# Side-chain replacements in a minibinder against a fungal reverse transcriptase

A tryptophan, with its broad aromatic ring, lay in a loop at the site studied here, among charged side chains and a short stretch of strand surface. The target was a reverse transcriptase from the Colletotrichum acutatum species complex, possibly a single domain of it, and the binder was a 66-residue minibinder with two helices. All structures and binding effects described here were predicted by computation rather than measured.

Target sequence: MRVAFRRFPSPFQLMAEAYRDQPLDKLETIEGYSITPWEARINTVIDNDAVKATEAIQSGWAVRIATGSSARNGVVGYGSATMLPASLRGGGGVITASRTLDLRTEQNPYVAELAALAEAVKSLPQRLNYRAIHVFTRNKAAVLAIRNPRQQSGQREIRQLYAGVQDLQRKGNRVTLFWLPSAVESDLAQAAKAAGKESTRPNKTPQK

Starting binder sequence: HELTEDERFLRELARVRNRVTDRFVDVLANGRSGDPAVRAELRRLRRELEQLNQTIDALMRRIRSQ

In the starting model, the binder's first helix ran from target Tyr130 past Arg174 and Thr176 to Val45 and Lys52. The second helix reached target Glu55, Ser87 and Arg131, and both helices touched the tryptophan, Trp61. Each design was built on and compared with the reference, the best sequence up to that point.

## V25N

Binder Val25, in the first helix, rested against Thr176 on a target strand. With asparagine in its place, the design scored far below the starting reference and yielded no reliable bound structure. A polar amide probably suited this spot poorly, since burying it costs hydrogen bonds to water.

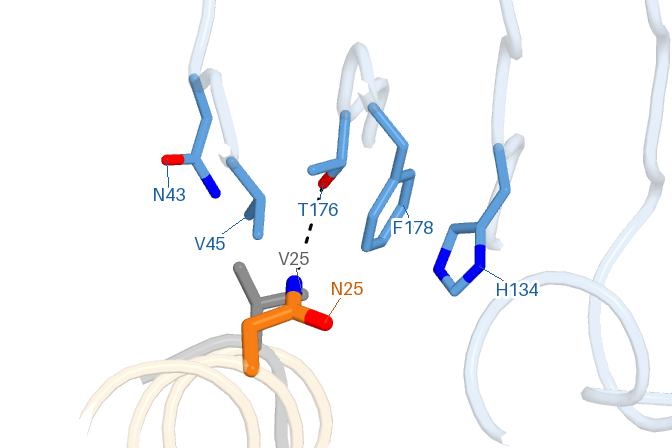
V25N, with the old side chain in gray, the new one in orange and target residues Asn43, Val45, His134, Thr176 and Phe178 in blue. Throughout, dashed lines are the polar contacts of just the one model drawn; only those that persist from model to model count as bonds in the text.

## N18D

Asn18, also in the first helix, lay against target Arg174. Its replacement by aspartate was expected to give a stronger binder, and this design became the reference. Asp18 still touched Arg174, without a salt bridge, and the binder shifted. Binder Arg17 gained a hydrogen bond to the target's Gly172 backbone, Val25 moved from target Thr176 to Val45, and other packing contacts came and went. A negative charge beside the arginine plausibly helped, although the shift complicated that reading.

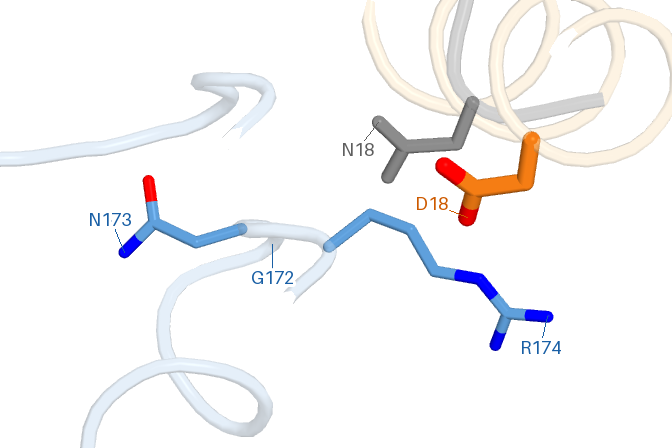
N18D beside target Gly172, Asn173 and Arg174.

## T21H + N53Q

Binder Thr21 now only grazed target Arg174 and Thr176, while Asn53, in the second helix, leaned on target Trp61. The double replacement scored above the reference and took its place, carrying N18D forward.

His21 packed against target Ala132 and hydrogen-bonded to His134. Gln53 kept the Trp61 contact and reached target Arg131 and the backbone of Tyr130, forming a hydrogen bond with the latter. Binder Asp18 now made a salt bridge with Arg174, Val25 returned to Thr176, and Arg17 gave up its bond to Gly172. The longer polar side chains seemed to span gaps, but their contributions could not be separated.

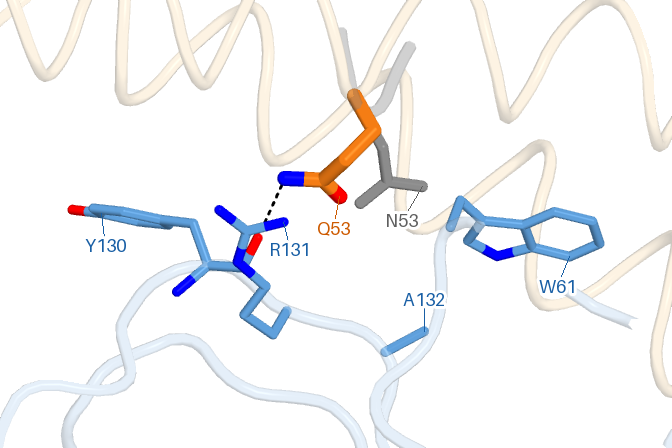
N53Q with target Trp61, Tyr130, Arg131 and Ala132.

## L28K

Near the end of the first helix, Leu28 nestled against target Lys52, Ala56 and Phe178, and its backbone hydrogen-bonded to Lys52. The lysine design was expected to be a much weaker binder, and no dependable complex emerged. The likely difficulty was a positive charge placed on a nonpolar patch, next to another lysine.

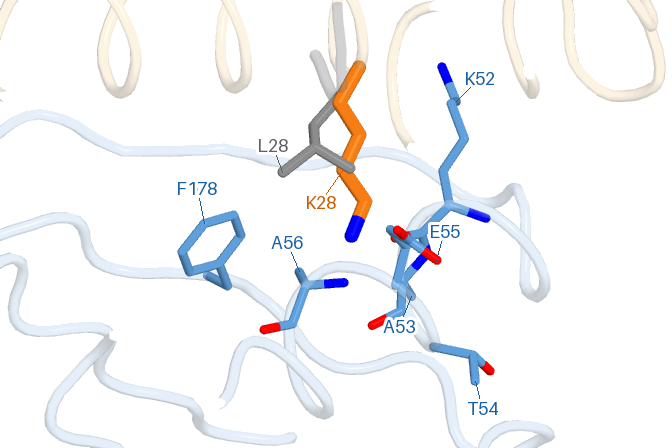
L28K laid onto the reference pose, with target Lys52, Glu55, Ala56 and Phe178 among the residues drawn.

## R17V + V25I

Binder Arg17 donated a hydrogen bond to the backbone of target Tyr130, and Val25 sat on target Thr176. Replacing both put the design far below the reference, with no trustworthy placement on the target. Valine could not supply arginine's hydrogen bond, and isoleucine may have crowded position 25. Either could have been responsible.

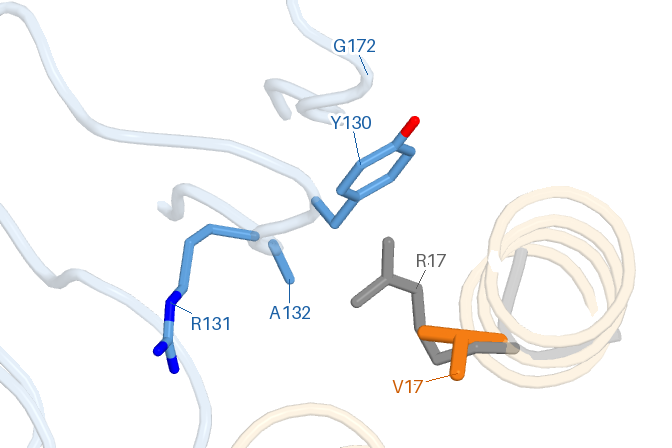
R17V laid onto the reference pose near target Tyr130, Arg131, Ala132 and Gly172.

## L59T

Leu59, late in the second helix, had no lasting contact with the target. The threonine design scored about level with the reference and was not adopted. Thr59 likewise stayed clear of the target, which probably explained the tolerance. Binder Arg17 regained its hydrogen bond to the target's Gly172 backbone, without evident benefit.

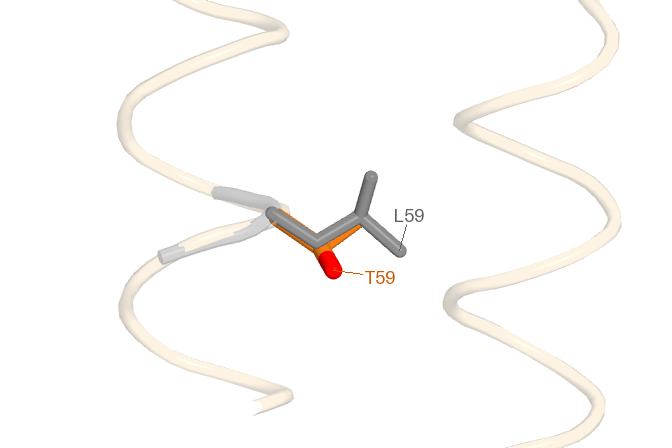
L59T, with no target residue near enough to be drawn.

## D57Q

Asp57, in the second helix, formed a hydrogen bond with target Ser87 and a salt bridge with target Arg131. Glutamine here was expected to make a far weaker binder. Gln57 still touched Arg131 and bonded to the backbone of target Asn129, while binder Ile56 met target Tyr130, but both original polar interactions were gone. The new contacts apparently could not make up for a short, charged side chain that served both partners.

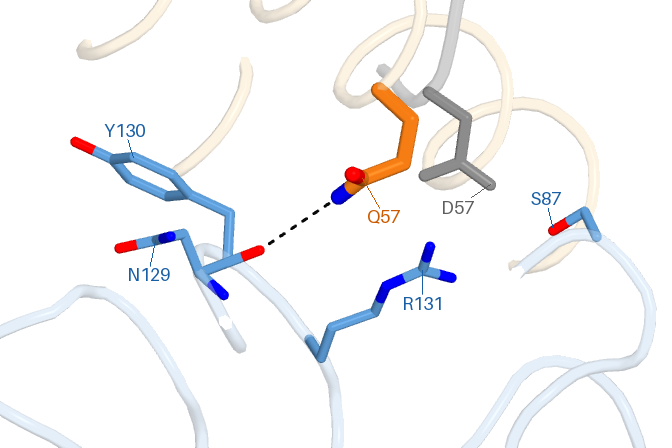
D57Q among target Ser87, Asn129, Tyr130 and Arg131.

## D18P + A29S

Binder Asp18 was paired with target Arg174, and Ala29 touched target Val45. With proline and serine at these positions, the design fell far below the reference and could not be docked with confidence. Proline removed the charge and, lacking a backbone NH, probably disturbed the helix. Serine brought a hydroxyl to a nonpolar contact, though its share of the loss was unknown.

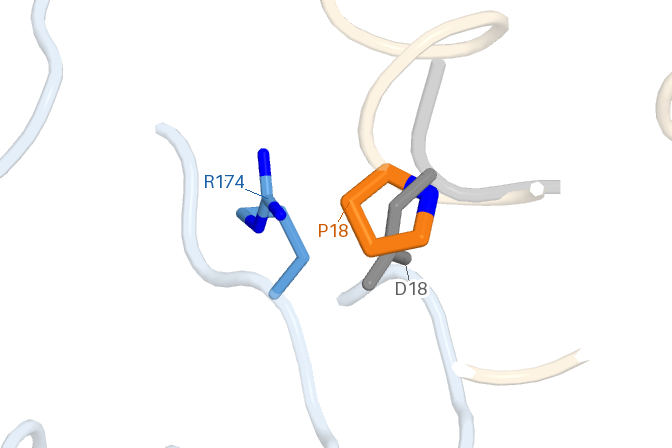
D18P laid onto the reference pose beside target Arg174.

## L49V

From the second helix, Leu49 pressed against target Trp61. Shortening it to valine produced a design that scored far below the reference. Val49 still reached the tryptophan, but binder Leu28 parted from target Ala56, and binder Leu42 from target Glu55. Leucine's shape may therefore have helped seat the neighbouring parts of both helices.

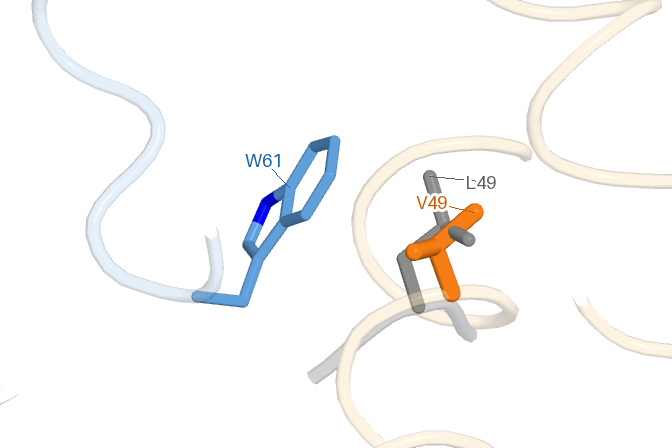
L49V against target Trp61.

## V27F + L42S

Binder Val27 brushed target Lys52, whereas Leu42, in the second helix, packed against both Lys52 and Glu55. A much weaker binder was expected from this pair of replacements. Phe27 made no more contact than valine had, Ser42 scarcely reached Glu55, and binder Arg46 lost its salt bridge to that glutamate. Removing leucine's bulk was a plausible cause, but an effect of the phenylalanine could not be excluded.

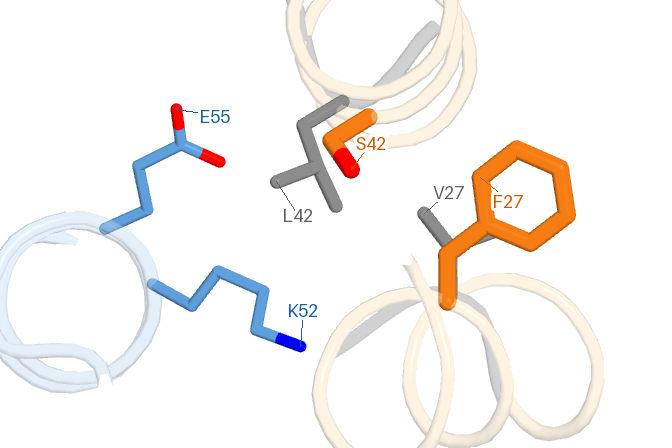
V27F and L42S near target Lys52 and Glu55.

## F24Y + L49Y

Binder Phe24 and Leu49, one from each helix, both lay against target Trp61. The design with two tyrosines scored far below the reference.

Both rings kept the tryptophan contact. Tyr24 added hydrogen bonds to target Glu55 and Ser59, and Tyr49 packed on target Ala132 and bonded to its backbone. Elsewhere, binder Leu28 gained contact with Glu55, but Val25, Leu42 and Asp57 lost their respective contacts with target Thr176, Glu55 and Ser87. The larger side chains may together have unsettled the fit, at a cost the new hydrogen bonds did not repay.

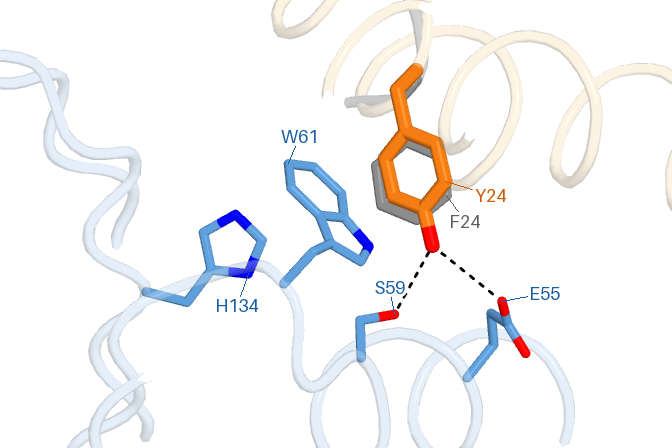
F24Y with target Glu55, Ser59, Trp61 and His134.

## F24L

Here binder Phe24, the aromatic neighbour of target Trp61, was replaced alone. The leucine design was expected to be a far weaker binder. Leu24 held no consistent target contact, and binder Leu28 and Leu42 came away from target Ala56 and Glu55, although Arg17 recovered its bond to Gly172. Hydrophobicity alone seemed insufficient: the reach and flat face of the ring probably mattered.

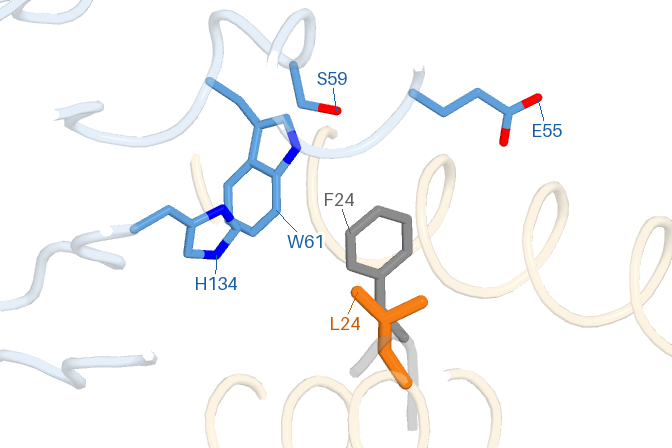
F24L with target Glu55, Ser59, Trp61 and His134.

## R17I + D57V

Binder Arg17 bonded to the target's Tyr130 backbone, and Asp57 engaged target Ser87 and Arg131. Making both nonpolar sent the design far below the reference and left its binding mode unresolved. Neither new side chain could form hydrogen bonds or salt bridges. The result agreed with D57Q, but did not establish how much Arg17 mattered by itself.

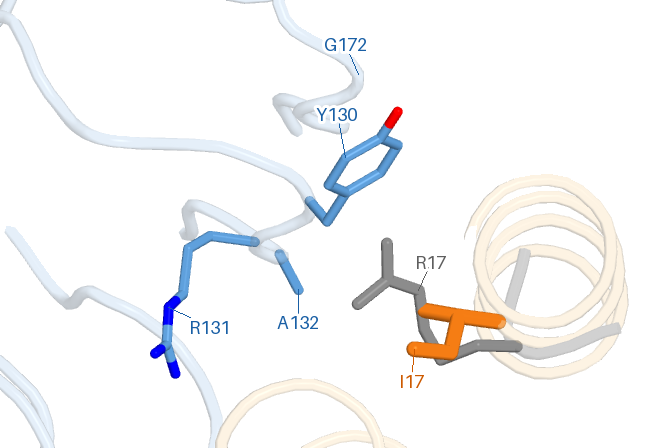
R17I laid onto the reference pose near target Tyr130, Arg131, Ala132 and Gly172.

## L42K

Binder Leu42 lay along target Lys52 and Glu55, side chains with charged tips and nonpolar stems. With lysine there, the design scored far below the reference. Lys42 found no stable partner, not even the glutamate, and the binder shifted. Binder Phe24 left target Trp61, while Leu28 lost Ala56 and its backbone bond to Lys52. Together with the serine design, this suggested that position 42 needed nonpolar bulk against those stems.

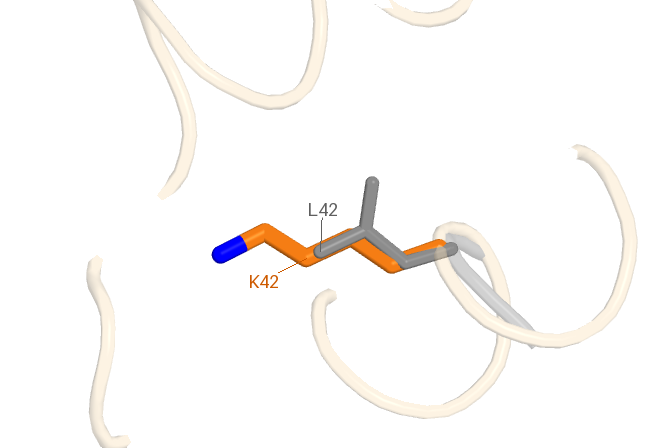
L42K, with the earlier binder laid onto the new pose and no target residue near enough to be drawn.

## L49I

Binder Leu49, on target Trp61, was exchanged for its isomer. The design was expected to be a weaker binder, though the drop was smaller than with valine. Ile49 retained the tryptophan contact, but binder Leu42 again lost target Glu55. Isoleucine and valine both branch close to the backbone, which may have suited this helical position less well, with isoleucine's extra carbon softening the penalty.

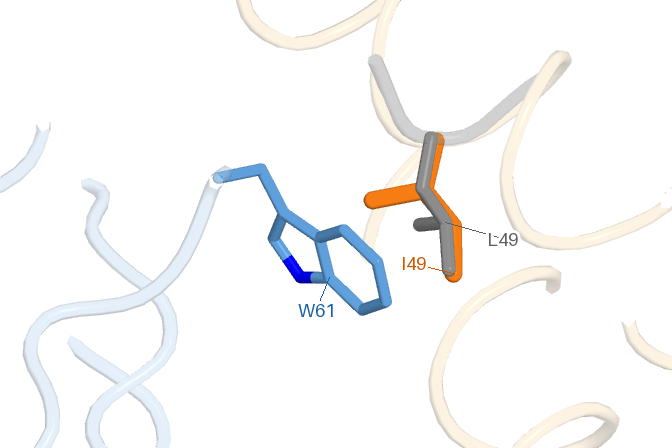
L49I against target Trp61.

## R43F

Arg43, in the second helix, made only glancing contact with target Glu55. Phenylalanine left the design scoring much the same, and the reference was retained. Phe43 had no persistent target contact, so the position appeared to contribute little with either side chain.

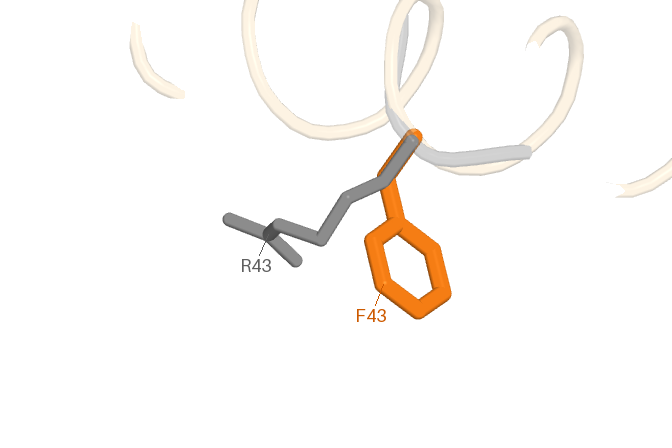
R43F, with no target residue near enough to be drawn.

## A29L

Binder Ala29 met target Val45 at the end of the first helix. Enlarging it to leucine gave a design far below the reference. Leu29 still touched Val45, and binder Gly34 and Arg43 gained a backbone hydrogen bond to target Asp49 and a salt bridge to Glu55, respectively. However, binder Val25 lost target Thr176, suggesting that the added bulk propped the helix away from the strand.

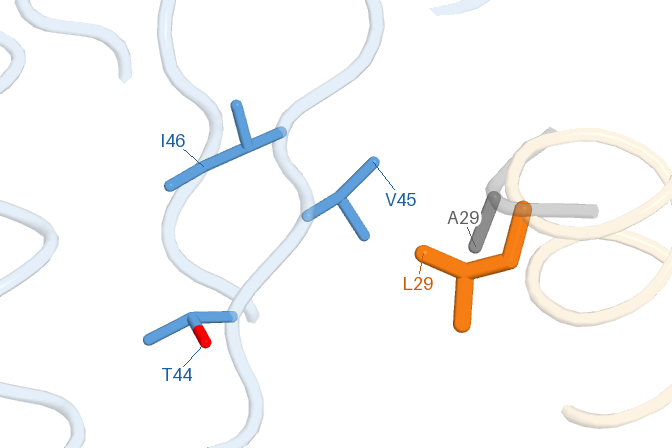
A29L beside target Thr44, Val45 and Ile46.

## L10R + R46M

Binder Leu10 rested on target Tyr130, while Arg46 lay against target Trp61 and formed a salt bridge with Glu55. The double replacement was expected to yield a much weaker binder, and no credible bound arrangement was found. Methionine could not maintain the salt bridge, and arginine brought charge to a hydrophobic contact near target Arg131. The two possible costs could not be told apart.

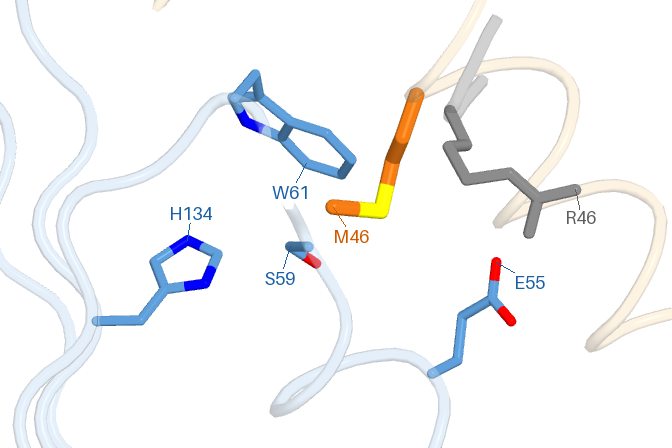
R46M laid onto the reference pose, with target Glu55, Ser59, Trp61 and His134.

## The resulting binder and the preferences of the site

The best design overall carried N18D + T21H + N53Q. It scored far above the starting binder, and its interface was predicted with confidence.

Final binder sequence: HELTEDERFLRELARVRDRVHDRFVDVLANGRSGDPAVRAELRRLRRELEQLQQTIDALMRRIRSQ

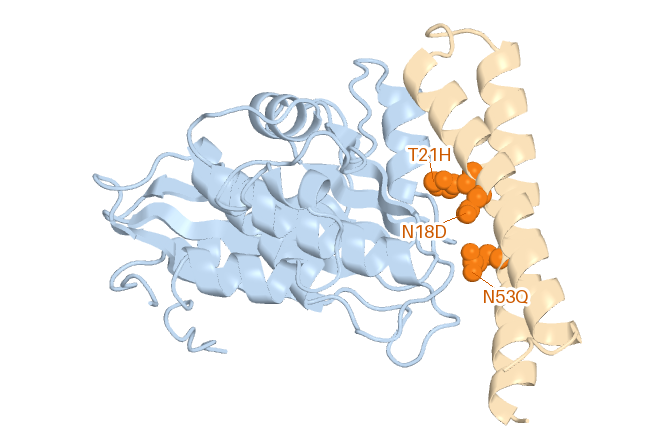
The final complex, with the target in pale blue, the binder in pale orange and the side chains that differ from the start as orange spheres.

The predictions favored closely fitted nonpolar side chains across much of the interface. Binder Phe24 and Leu49 suited target Trp61, Leu28 suited the patch at Ala56 and Phe178, and Leu42 suited the stems of Lys52 and Glu55. Small residues, Val25 and Ala29, were preferred opposite target Thr176 and Val45.

Among polar contacts, the predictions favored aspartate at binder positions 18 and 57, facing target Arg174 and Arg131, and His21 and Gln53 as a pair, reaching target His134 and the Tyr130 backbone. Binder Leu10, Arg17 and Arg46 seemed worth keeping, although none was replaced alone. Positions 43 and 59 each tolerated the one replacement tried.

The changes to avoid, on this computed evidence, were polar or charged groups at positions 25, 28 and 42, loss of the ring at 24 or the charge at 57, extra bulk at 29, and branching near the backbone at 49. Added hydrogen bonds were not enough when they came at the expense of the existing fit.